# Fitting a Helical Binder to a Greasy, Acidic Surface

Some protein surfaces ask two things of a partner at once. The site studied here, on a DUF892 family protein from Haloferacales, is largely helical. It mixes leucines, which favor oily partners, with threonines, which tolerate both oily and polar neighbors, and with glutamates and aspartates, which carry negative charge. A binder must bury enough hydrophobic surface to hold on, yet not leave the acidic groups facing something they repel. The binder is a 93-residue minibinder built from helices. Its edits are tried in sequence, each on the best design so far. Every structure and every change in binding described here is computed, not measured in a laboratory.

Target sequence: MLYDAADDPASLSTEELREAYEAQIRRAVERVGVETAAERTGVDESDVAAVADGPAPELRLEDAAELAALDGDAPDAETIVLEVRDHLLLGMTTGVLDVDTIASNVDLDLSGQEIQQAIEGRSAMTLHELAAIQRYIEERNDR

Starting binder sequence: MEKFFEVAKELIELLEELGAEEVEEFYEEYEELRESEDFEDLMEFAIELFKEAFENLKELRRNGESTGDLFKEFRRVFREFQRAYFEYIEENQ

Backbone model:
């Protein structure tokens, strides 16, 4: 879920990849409706409505995972988050990319330390930030 | 170099616990790499093992099998590898 939303993230813009995440989330939310999704997940109803309508670049990864987990075929939210983070870390290792390199090459207002914290789950990461980081890692690994 | 061989061996053991069919072939390549000590080949091998293990874990979960302890082991070994790898790169700049 989420990290596998697009077949070829390297070929997409950050916005296009984020839209692919949102499409997966929207599909899951539409199964039960916005109000029910908010009740079941505890995600703020205004945030659920925002991703259902799109765009929702500031939606947190943990909230996105809770919503995506409403899909009957999806793993639980904790598993989704862990798989996303494992995917990023594996891509960084494959491409010999440290967080300072990522910080220098993505258009985010984040230091390498802040990116490290987000990937480790010690600070929040938004869908926009996830898309920018994932897209860059995938593009570097295609070279 | 010794840490990377330890990581590769732990990964093959994990793949064995996951029921991967190619385990004997992985051990054979591991032994060849211990003799050659080619760093680039060892890194490519370790990365292939991580990718294989990640796919096996996802498949077991999709089939409804309990994988939580095995995912925890995967993450432990991966963090060990990542730490060792970036230390090696930093020392060899």
């Amino acid at each position: 879920m989420l990290y596998d939303a697009a077949d070829d993230p390297a070929s997409l813009s950050t916005e296009e990849l984020r839209e692919a995440y949102e499409a997966q989330i929207r599909r899951a939310v539409e199964r039960v409706g916005v109000e029910t999704a908010a009740e079941r997940t505890g995600v703020d109803e205004s945030d659920v409505a925002a991703v259902a309508d799109g765009p929702a670049p500031e939606l947190r990864l943990e909230d996105a995972a809770e919503l995506a987990a409403l899909d009957g075929d999806a793993p639980d939210a904790e598993t989704i988050v862990l798989e996303v983070r494992d995917h990023l870390l594996l891509g960084m290792t494959t491409g010999v990319l440290d967080v300072d390199t990522i910080a220098s090459n993505v258009d985010l207002d984040l230091s390498g330390q802040e990116i490290q914290q987000a990937i480790e789950g010690r600070s929040a990461m938004t869908l926009h930030e996830l898309a920018a980081i994932q897209r860059y890692i995938e593009e570097r690994n295609d070279r | 170099m010794e840490k990377f061989f330890e990581v590769a061996k732990e990964l093959i053991e994990l793949l064995e616990e996951l029921g991967a069919e190619e385990v004997e072939e992985f051990y054979e390549e591991y032994e060849e790499l211990r003799e050659s000590e080619d760093f680039e080949d060892l890194m490519e091998f370790a990365i292939e093992l991580f990718k294989e293990a990640f796919e096996n874990l996802k498949e077991l979960r999709r089939n409804g099998e309990s994988t939580g302890d095995l995912f925890k082991e995967f993450r432990r070994v991966f963090r060990e590898f990542q730490r060792a790898y970036f230390e090696y790169i930093e020392e060899n700049q």

On the target, the oily residues include L82, L89, L90, M92, V96 and L97, and the acidic ones include E78, E83, D86, D98 and E120. The starting binder has no reliably modelled placement on this surface, so its contacts cannot yet be read.

## 1. M43H + Q82L

The first design changes two binder residues. M43, on helix 3, is a flexible hydrophobic residue that becomes an aromatic, more polar histidine. Q82, on helix 4, is polar and becomes an oily leucine. What either old residue touches is unknown.

Annotation for the binder: M43H + Q82L is predicted to make it bind the target worse. The starting design stays the best so far. The new pose is no more trustworthy than the old, so the contacts offer no reason, and the two edits cannot be told apart.

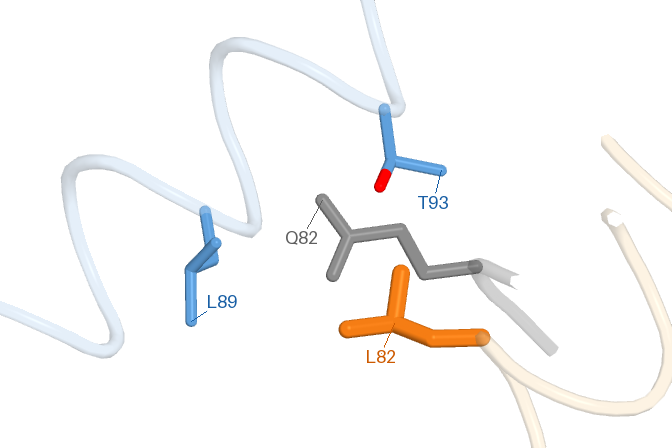
Close-up of Q82L, with the old side chain in gray, the new one in orange and target residues L89 and T93 in blue. Dashes in these pictures mark polar contacts in a single prediction; only those that persist from model to model count as bonds in the text.

## 2. F50Q + Y85L

Here two aromatic residues are replaced. F50 on helix 3 becomes glutamine, trading an oily ring for a polar chain. Y85 on helix 4 becomes leucine, which stays oily but loses the ring and its hydroxyl. Neither residue's contacts are known in the starting design.

With F50Q + Y85L, the binder likely ranks below the best design so far, which is kept. The placement remains uncertain. Losing two aromatic side chains may cost hydrophobic contact, but this is only an inference, and it does not say which loss matters.

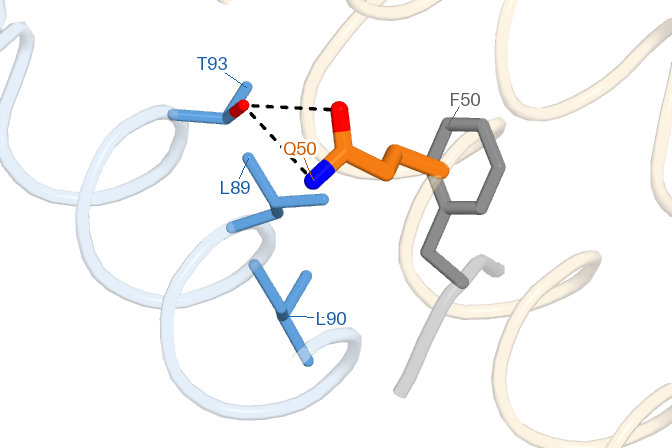
Close-up of F50Q, with target residues L89, L90 and T93.

## 3. F71M

F71 lies on helix 4. The edit replaces its rigid ring with methionine, which is also hydrophobic but flexible and unbranched. The old residue's partners are again unknown.

The F71M variant's predicted binding parallels that of the best design so far, so the edit is not carried forward. There is still no dependable pose. Both side chains are oily, which may be why little changes, though no contact confirms it.

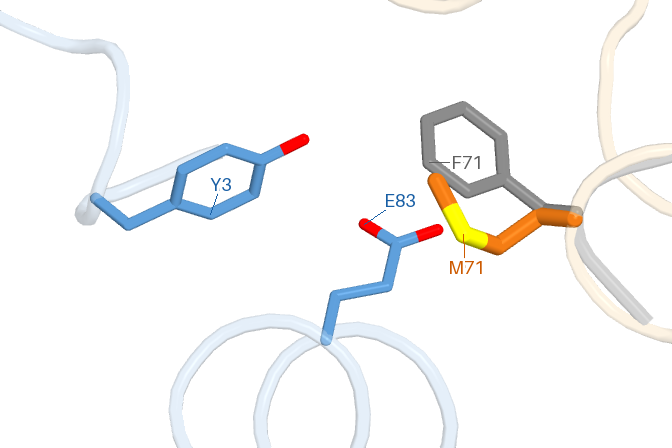
Close-up of F71M, with the old binder laid onto the new pose and target residues Y3 and E83 drawn.

## 4. F78L

F78, also on helix 4, becomes leucine: still hydrophobic, but smaller and without a ring. No contacts can be assigned to the phenylalanine.

Set against the best design so far, F78L is predicted to outperform it, and it becomes the new best. The placement can now be read: L78 lies against the target's L89, L90 and T93. A compact oily side chain plausibly suits these neighbors, two of which are leucines.

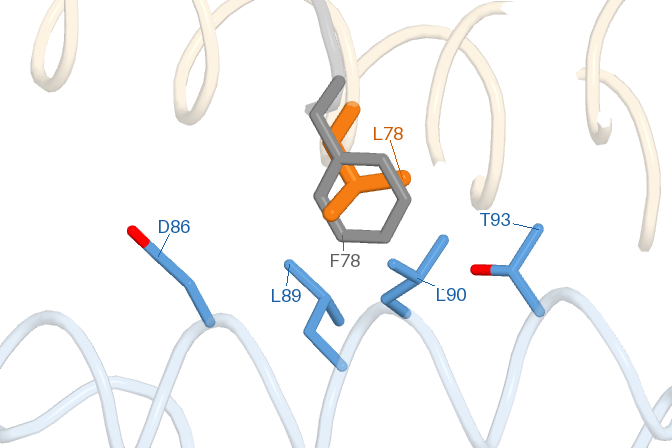
Close-up of F78L, with target residues D86, L89, L90 and T93.

## 5. R75A

R75 sits on helix 4, one turn before L78. In the best design so far it rests against the target's L82 and forms a salt bridge with D86. The edit cuts this long, positively charged side chain back to alanine's single methyl group.

R75A is predicted to make the binder bind the target far better, and it is carried forward. A75 itself makes only light contact with D86 and L89, and the salt bridge is gone. Elsewhere, F71 now packs against T79 and L82, and F54 against E83, while K58 loses a hydrogen bond to Y3 and F86 leaves L97. The likely reason is size: a small residue at 75 may let the neighboring aromatics settle closer to the target.

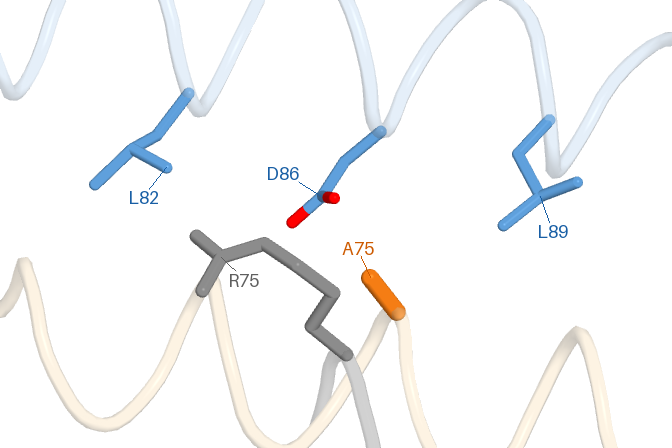
Close-up of R75A, with target residues L82, D86 and L89.

## 6. A75E

The same position is edited again, this time from alanine to glutamate, which is longer and negatively charged. A75 has only its slight contact with D86 and L89 to lose.

With A75E, the binder likely ranks below the best design so far, and A75 is retained. E75 does gain a salt bridge with the target's R85, but it also brings its negative charge near D86. Around it, K58 regains its hydrogen bond to Y3, and the binder's R79 reaches E120 while also nearing the like-charged R85. Repulsion between E75 and D86 may outweigh the new salt bridge.

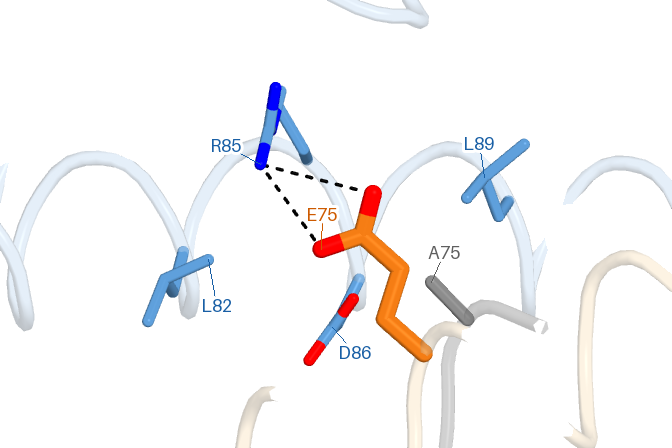
Close-up of A75E, with target residues L82, R85, D86 and L89.

## 7. F50K

F50, on helix 3, has a slight contact with the target's L90. The edit swaps its oily ring for a long, positively charged lysine.

The F50K variant's predicted binding falls far short of the best design so far, which stands. The model no longer gives a dependable placement, so no new contacts can be listed. A charged group is probably a poor replacement for a phenylalanine near a leucine.

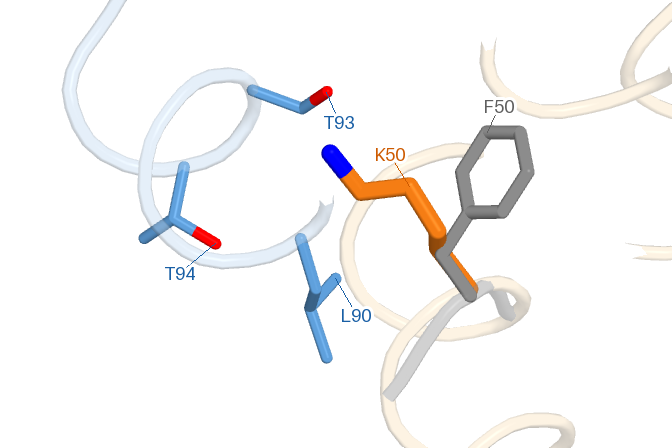
Close-up of F50K, with the variant laid onto the earlier design's pose and target residues L90, T93 and T94 drawn.

## 8. F71M + K72A

This design edits two neighbors on helix 4. F71 packs against the target's T79, L82, E83 and D86. K72 forms a salt bridge with E78 and lies against L82. Methionine keeps position 71 oily, while alanine removes both the charge and the length at 72.

Set against the best design so far, F71M + K72A is predicted to be far worse, and neither edit is kept. M71 keeps L82 and E83 but loses T79 and D86, and A72 has no steady partner. F54 also leaves E83, although R79 gains E120 and F86 gains L97. The missing salt bridge is a plausible part of the cost, but this design alone cannot divide the blame.

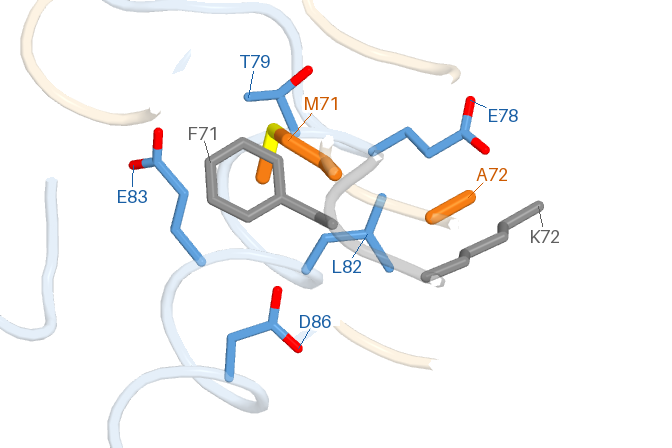
Close-up of F71M + K72A, with target residues E78, T79, L82, E83 and D86.

## 9. F71M

Now the methionine edit stands alone, with K72 intact. As before, F71 begins in contact with T79, L82, E83 and D86.

F71M is predicted to make the binder bind the target worse, so F71 remains. M71 again holds only L82 and E83, and F54 again loses E83. The ring probably covers more of this surface than the slimmer methionine does. In the starting design the same edit made no predicted difference, but there the pose was not settled.

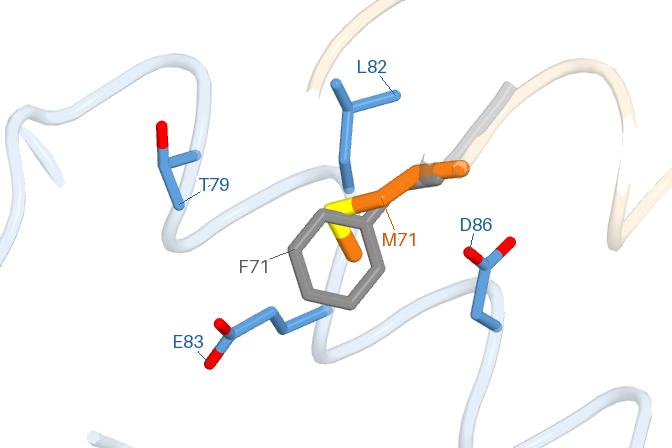
Close-up of F71M, with target residues T79, L82, E83 and D86.

## 10. Q82M

Q82, on helix 4, lightly touches the target's L89, M92 and T93. The edit exchanges its polar end for an oily methionine of similar length.

With Q82M, the binder likely ranks far below the best design so far, and Q82 is kept. The placement becomes unreliable. On paper, an oily residue should suit L89 and M92, so the contacts do not explain this result.

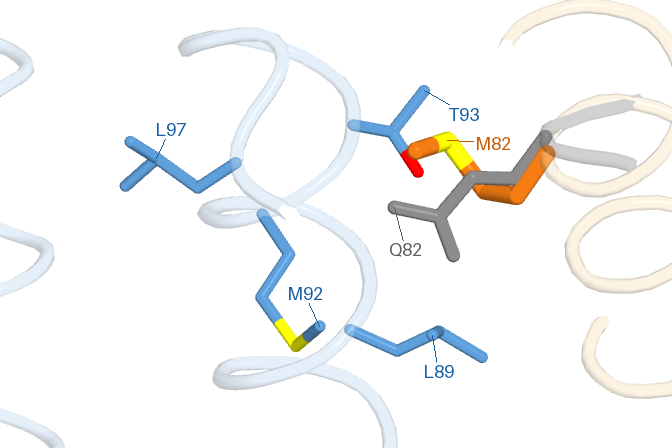
Close-up of Q82M, with the variant laid onto the earlier design's pose and target residues L89, M92, T93 and L97 drawn.

## 11. K72Y

K72 holds its salt bridge with E78 and its packing against L82. The edit replaces the charged chain with tyrosine, an uncharged aromatic residue.

The K72Y variant is predicted to bind much more weakly than the best design so far, and it is set aside. Y72 has only a glancing contact with E120. The binder's R61 shifts from E83 and P75 to D86 and L82, F50 gains T93, and F54 loses E83. Losing a positive charge beside an acidic residue is the likeliest cost.

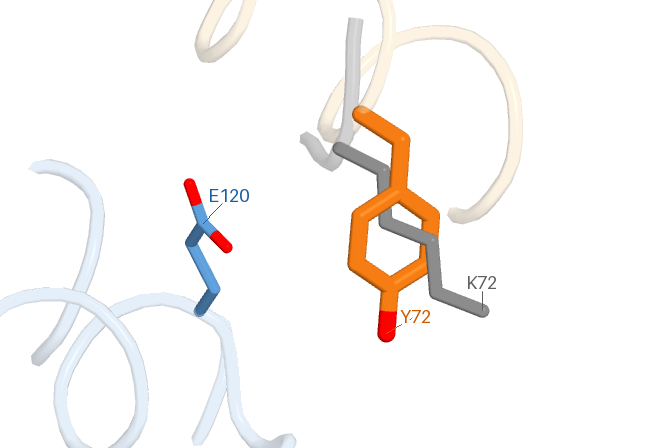
Close-up of K72Y, with the old binder laid onto the new pose and target residue E120 drawn.

## 12. L78F

This edit returns position 78 to phenylalanine, now with A75 in place. L78 is packed against L89, L90 and T93.

Set against the best design so far, L78F is predicted to be far worse, so L78 stays. No dependable pose remains. Since both residues are oily, size or shape is the probable difference, with the larger ring fitting less well.

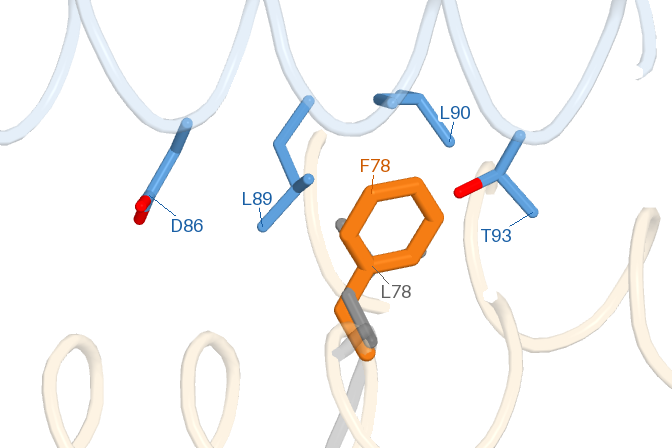
Close-up of L78F, with the variant laid onto the earlier design's pose and target residues D86, L89, L90 and T93 drawn.

## 13. K72W

K72 is tested once more, still paired with E78 and resting on L82. Tryptophan would bring the largest aromatic side chain and no charge.

K72W is predicted to make the binder bind the target far worse, and K72 is retained. The modelled placement is lost. As with tyrosine, aromatic surface does not seem to make up for the missing positive charge.

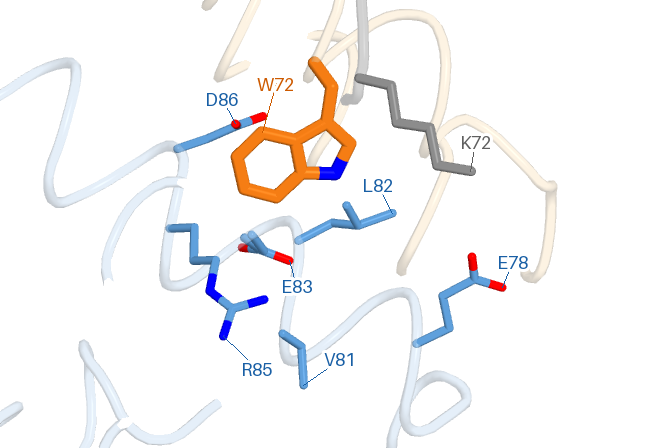
Close-up of K72W, with the variant laid onto the earlier design's pose and target residues E78, V81, L82, E83, R85 and D86 drawn.

## 14. M43H + N56I

Both edits fall on helix 3, at residues with no steady contact with the target. M43 becomes histidine, and N56 changes from a polar asparagine to an oily, branched isoleucine.

With M43H + N56I, the binder likely ranks above the best design so far, and both edits are carried forward. H43 now lightly touches T93 and V96, while I56 still touches nothing on the target. Nearby, I47 packs against T93, and R79 reaches E120. These added contacts may help, but nothing here separates the two edits.

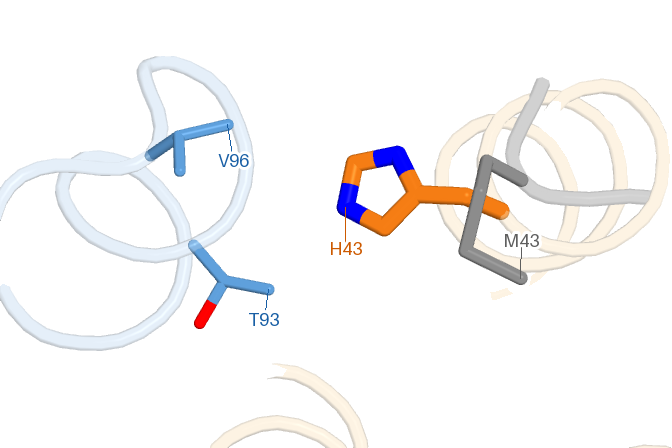
Close-up of M43H, with target residues T93 and V96.

## 15. A20R + F71M

A20 lies in a loop away from the target, and the edit gives it a long, positively charged side chain. F71, on helix 4, still contacts T79, L82, E83 and D86, and is again changed to methionine.

The predicted binding of A20R + F71M is weaker than that of the best design so far, which is unchanged. R20 finds no partner. M71 keeps L82, E83 and D86 but loses T79, and K72 leaves L82. Gains appear too: the H43 side chain hydrogen-bonds to the backbone of T93, and K58 reaches Y3 and E83. The loss of ring contact at 71 fits the earlier result, though A20R's share is unknown.

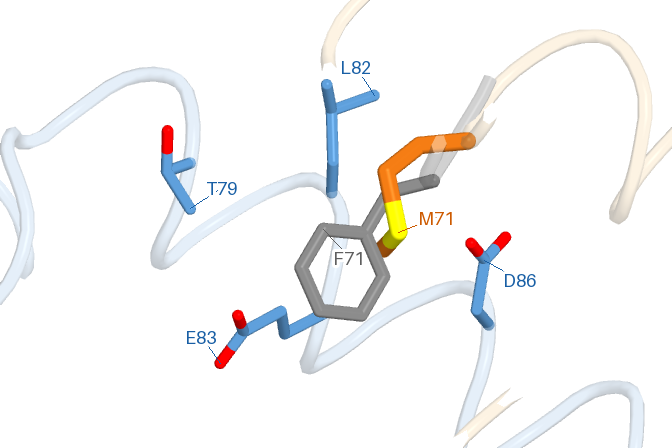
Close-up of F71M, with target residues T79, L82, E83 and D86.

## 16. A75E

Glutamate returns to position 75, now alongside H43 and I56. A75 still makes only light contact with D86 and L89.

Set against the best design so far, A75E is predicted to be far worse, and A75 stays. This time E75 has no steady partner at all. F71 loses T79 and L82, and K72 loses its salt bridge with E78. A bulkier, negatively charged residue seems unsuited to this acidic neighborhood.

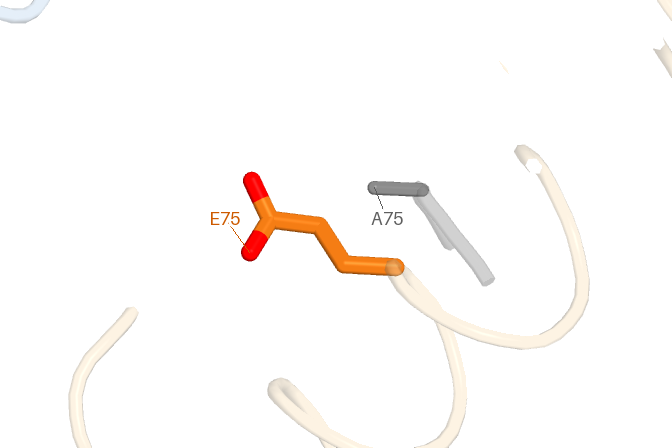
Close-up of A75E, with the old binder laid onto the new pose and no target residue close enough to be drawn.

## 17. I47H

I47, on helix 3, packs against the target's T93 and T94. Histidine is more polar and carries an aromatic ring.

I47H is predicted to make the binder bind the target worse, so I47 is kept. H47 still packs against both threonines and even adds a hydrogen bond to T94, but F54 loses its contact with Y3. The oily isoleucine may simply be more at home here, since the direct contacts at 47 do not account for the loss.

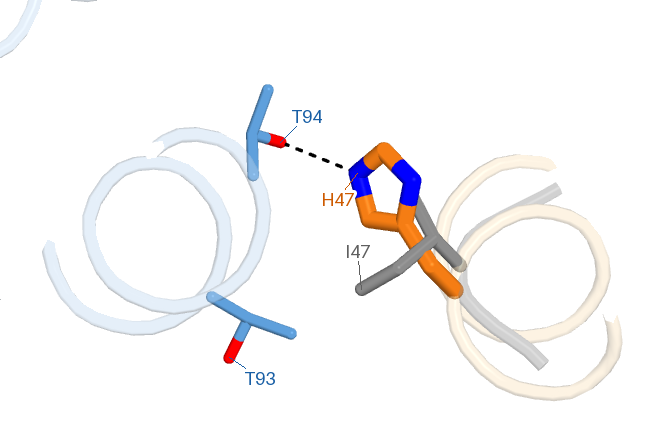
Close-up of I47H, with target residues T93 and T94.

## 18. I47R

The same isoleucine, still resting on T93 and T94, is now replaced with arginine, which is long and positively charged.

With I47R, the binder likely ranks far below the best design so far, and the edit is dropped. The model no longer places the binder dependably. Putting a charge where an oily side chain packed is the probable fault.

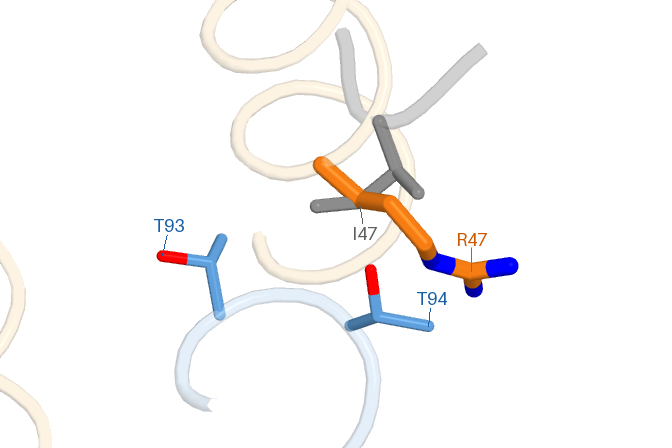
Close-up of I47R, with target residues T93 and T94.

## The overall best design

The overall best is the design that joins M43H and N56I to the earlier F78L and R75A. It is predicted to bind far better than the starting design, and its modelled interface is now confident.

Final binder sequence: MEKFFEVAKELIELLEELGAEEVEEFYEEYEELRESEDFEDLHEFAIELFKEAFEILKELRRNGESTGDLFKEFARVLREFQRAYFEYIEENQ

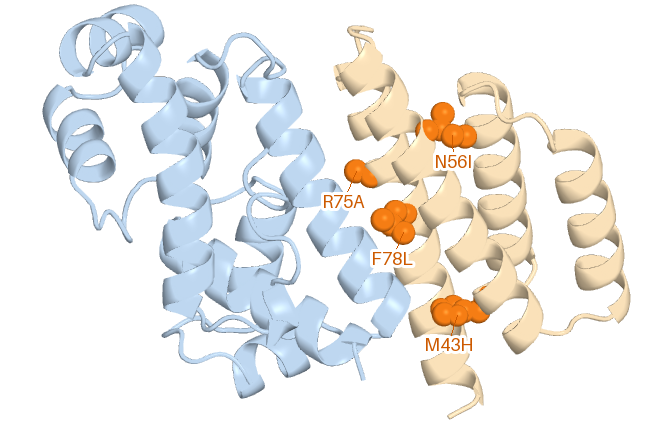
The whole final complex, with the target in pale blue, the binder in pale orange and the side chains that differ from the start shown as orange spheres.

## What this target wants from a binder

The predictions favor an oily core edged with positive charge. On binder helix 4, position 78 favors leucine against L89, L90 and T93; phenylalanine does worse there in both comparisons. Position 71 favors phenylalanine, which spans T79, L82, E83 and D86. Methionine there is predicted to be weaker whenever the starting pose is well defined, though only one of those tests isolates it.

On helix 3, position 47 favors isoleucine beside T93 and T94, with histidine worse and arginine much worse. Position 50 appears to need its phenylalanine: lysine is strongly disfavored, while glutamine was tried only together with Y85L.

Charge belongs at the edge. K72 pairs with E78, and tyrosine or tryptophan in its place is predicted to be far worse; alanine also fares badly, but only alongside F71M. R61 pairs with E83 in the final model, though it was never edited. Position 75 favors a small alanine over either arginine or glutamate, so not every spot near an acid wants a charged partner.

Some lessons remain open. Q82 is best left alone, although its contacts do not say why. H43 and I56 arrived together, so their separate worth is unknown. F54, F74, F81 and F86 also contact the target in the final model, but no edit tests them. Above all, the predictions advise against placing charge in the oily core, adding acid near D86, or trading K72's charge for aromatic bulk.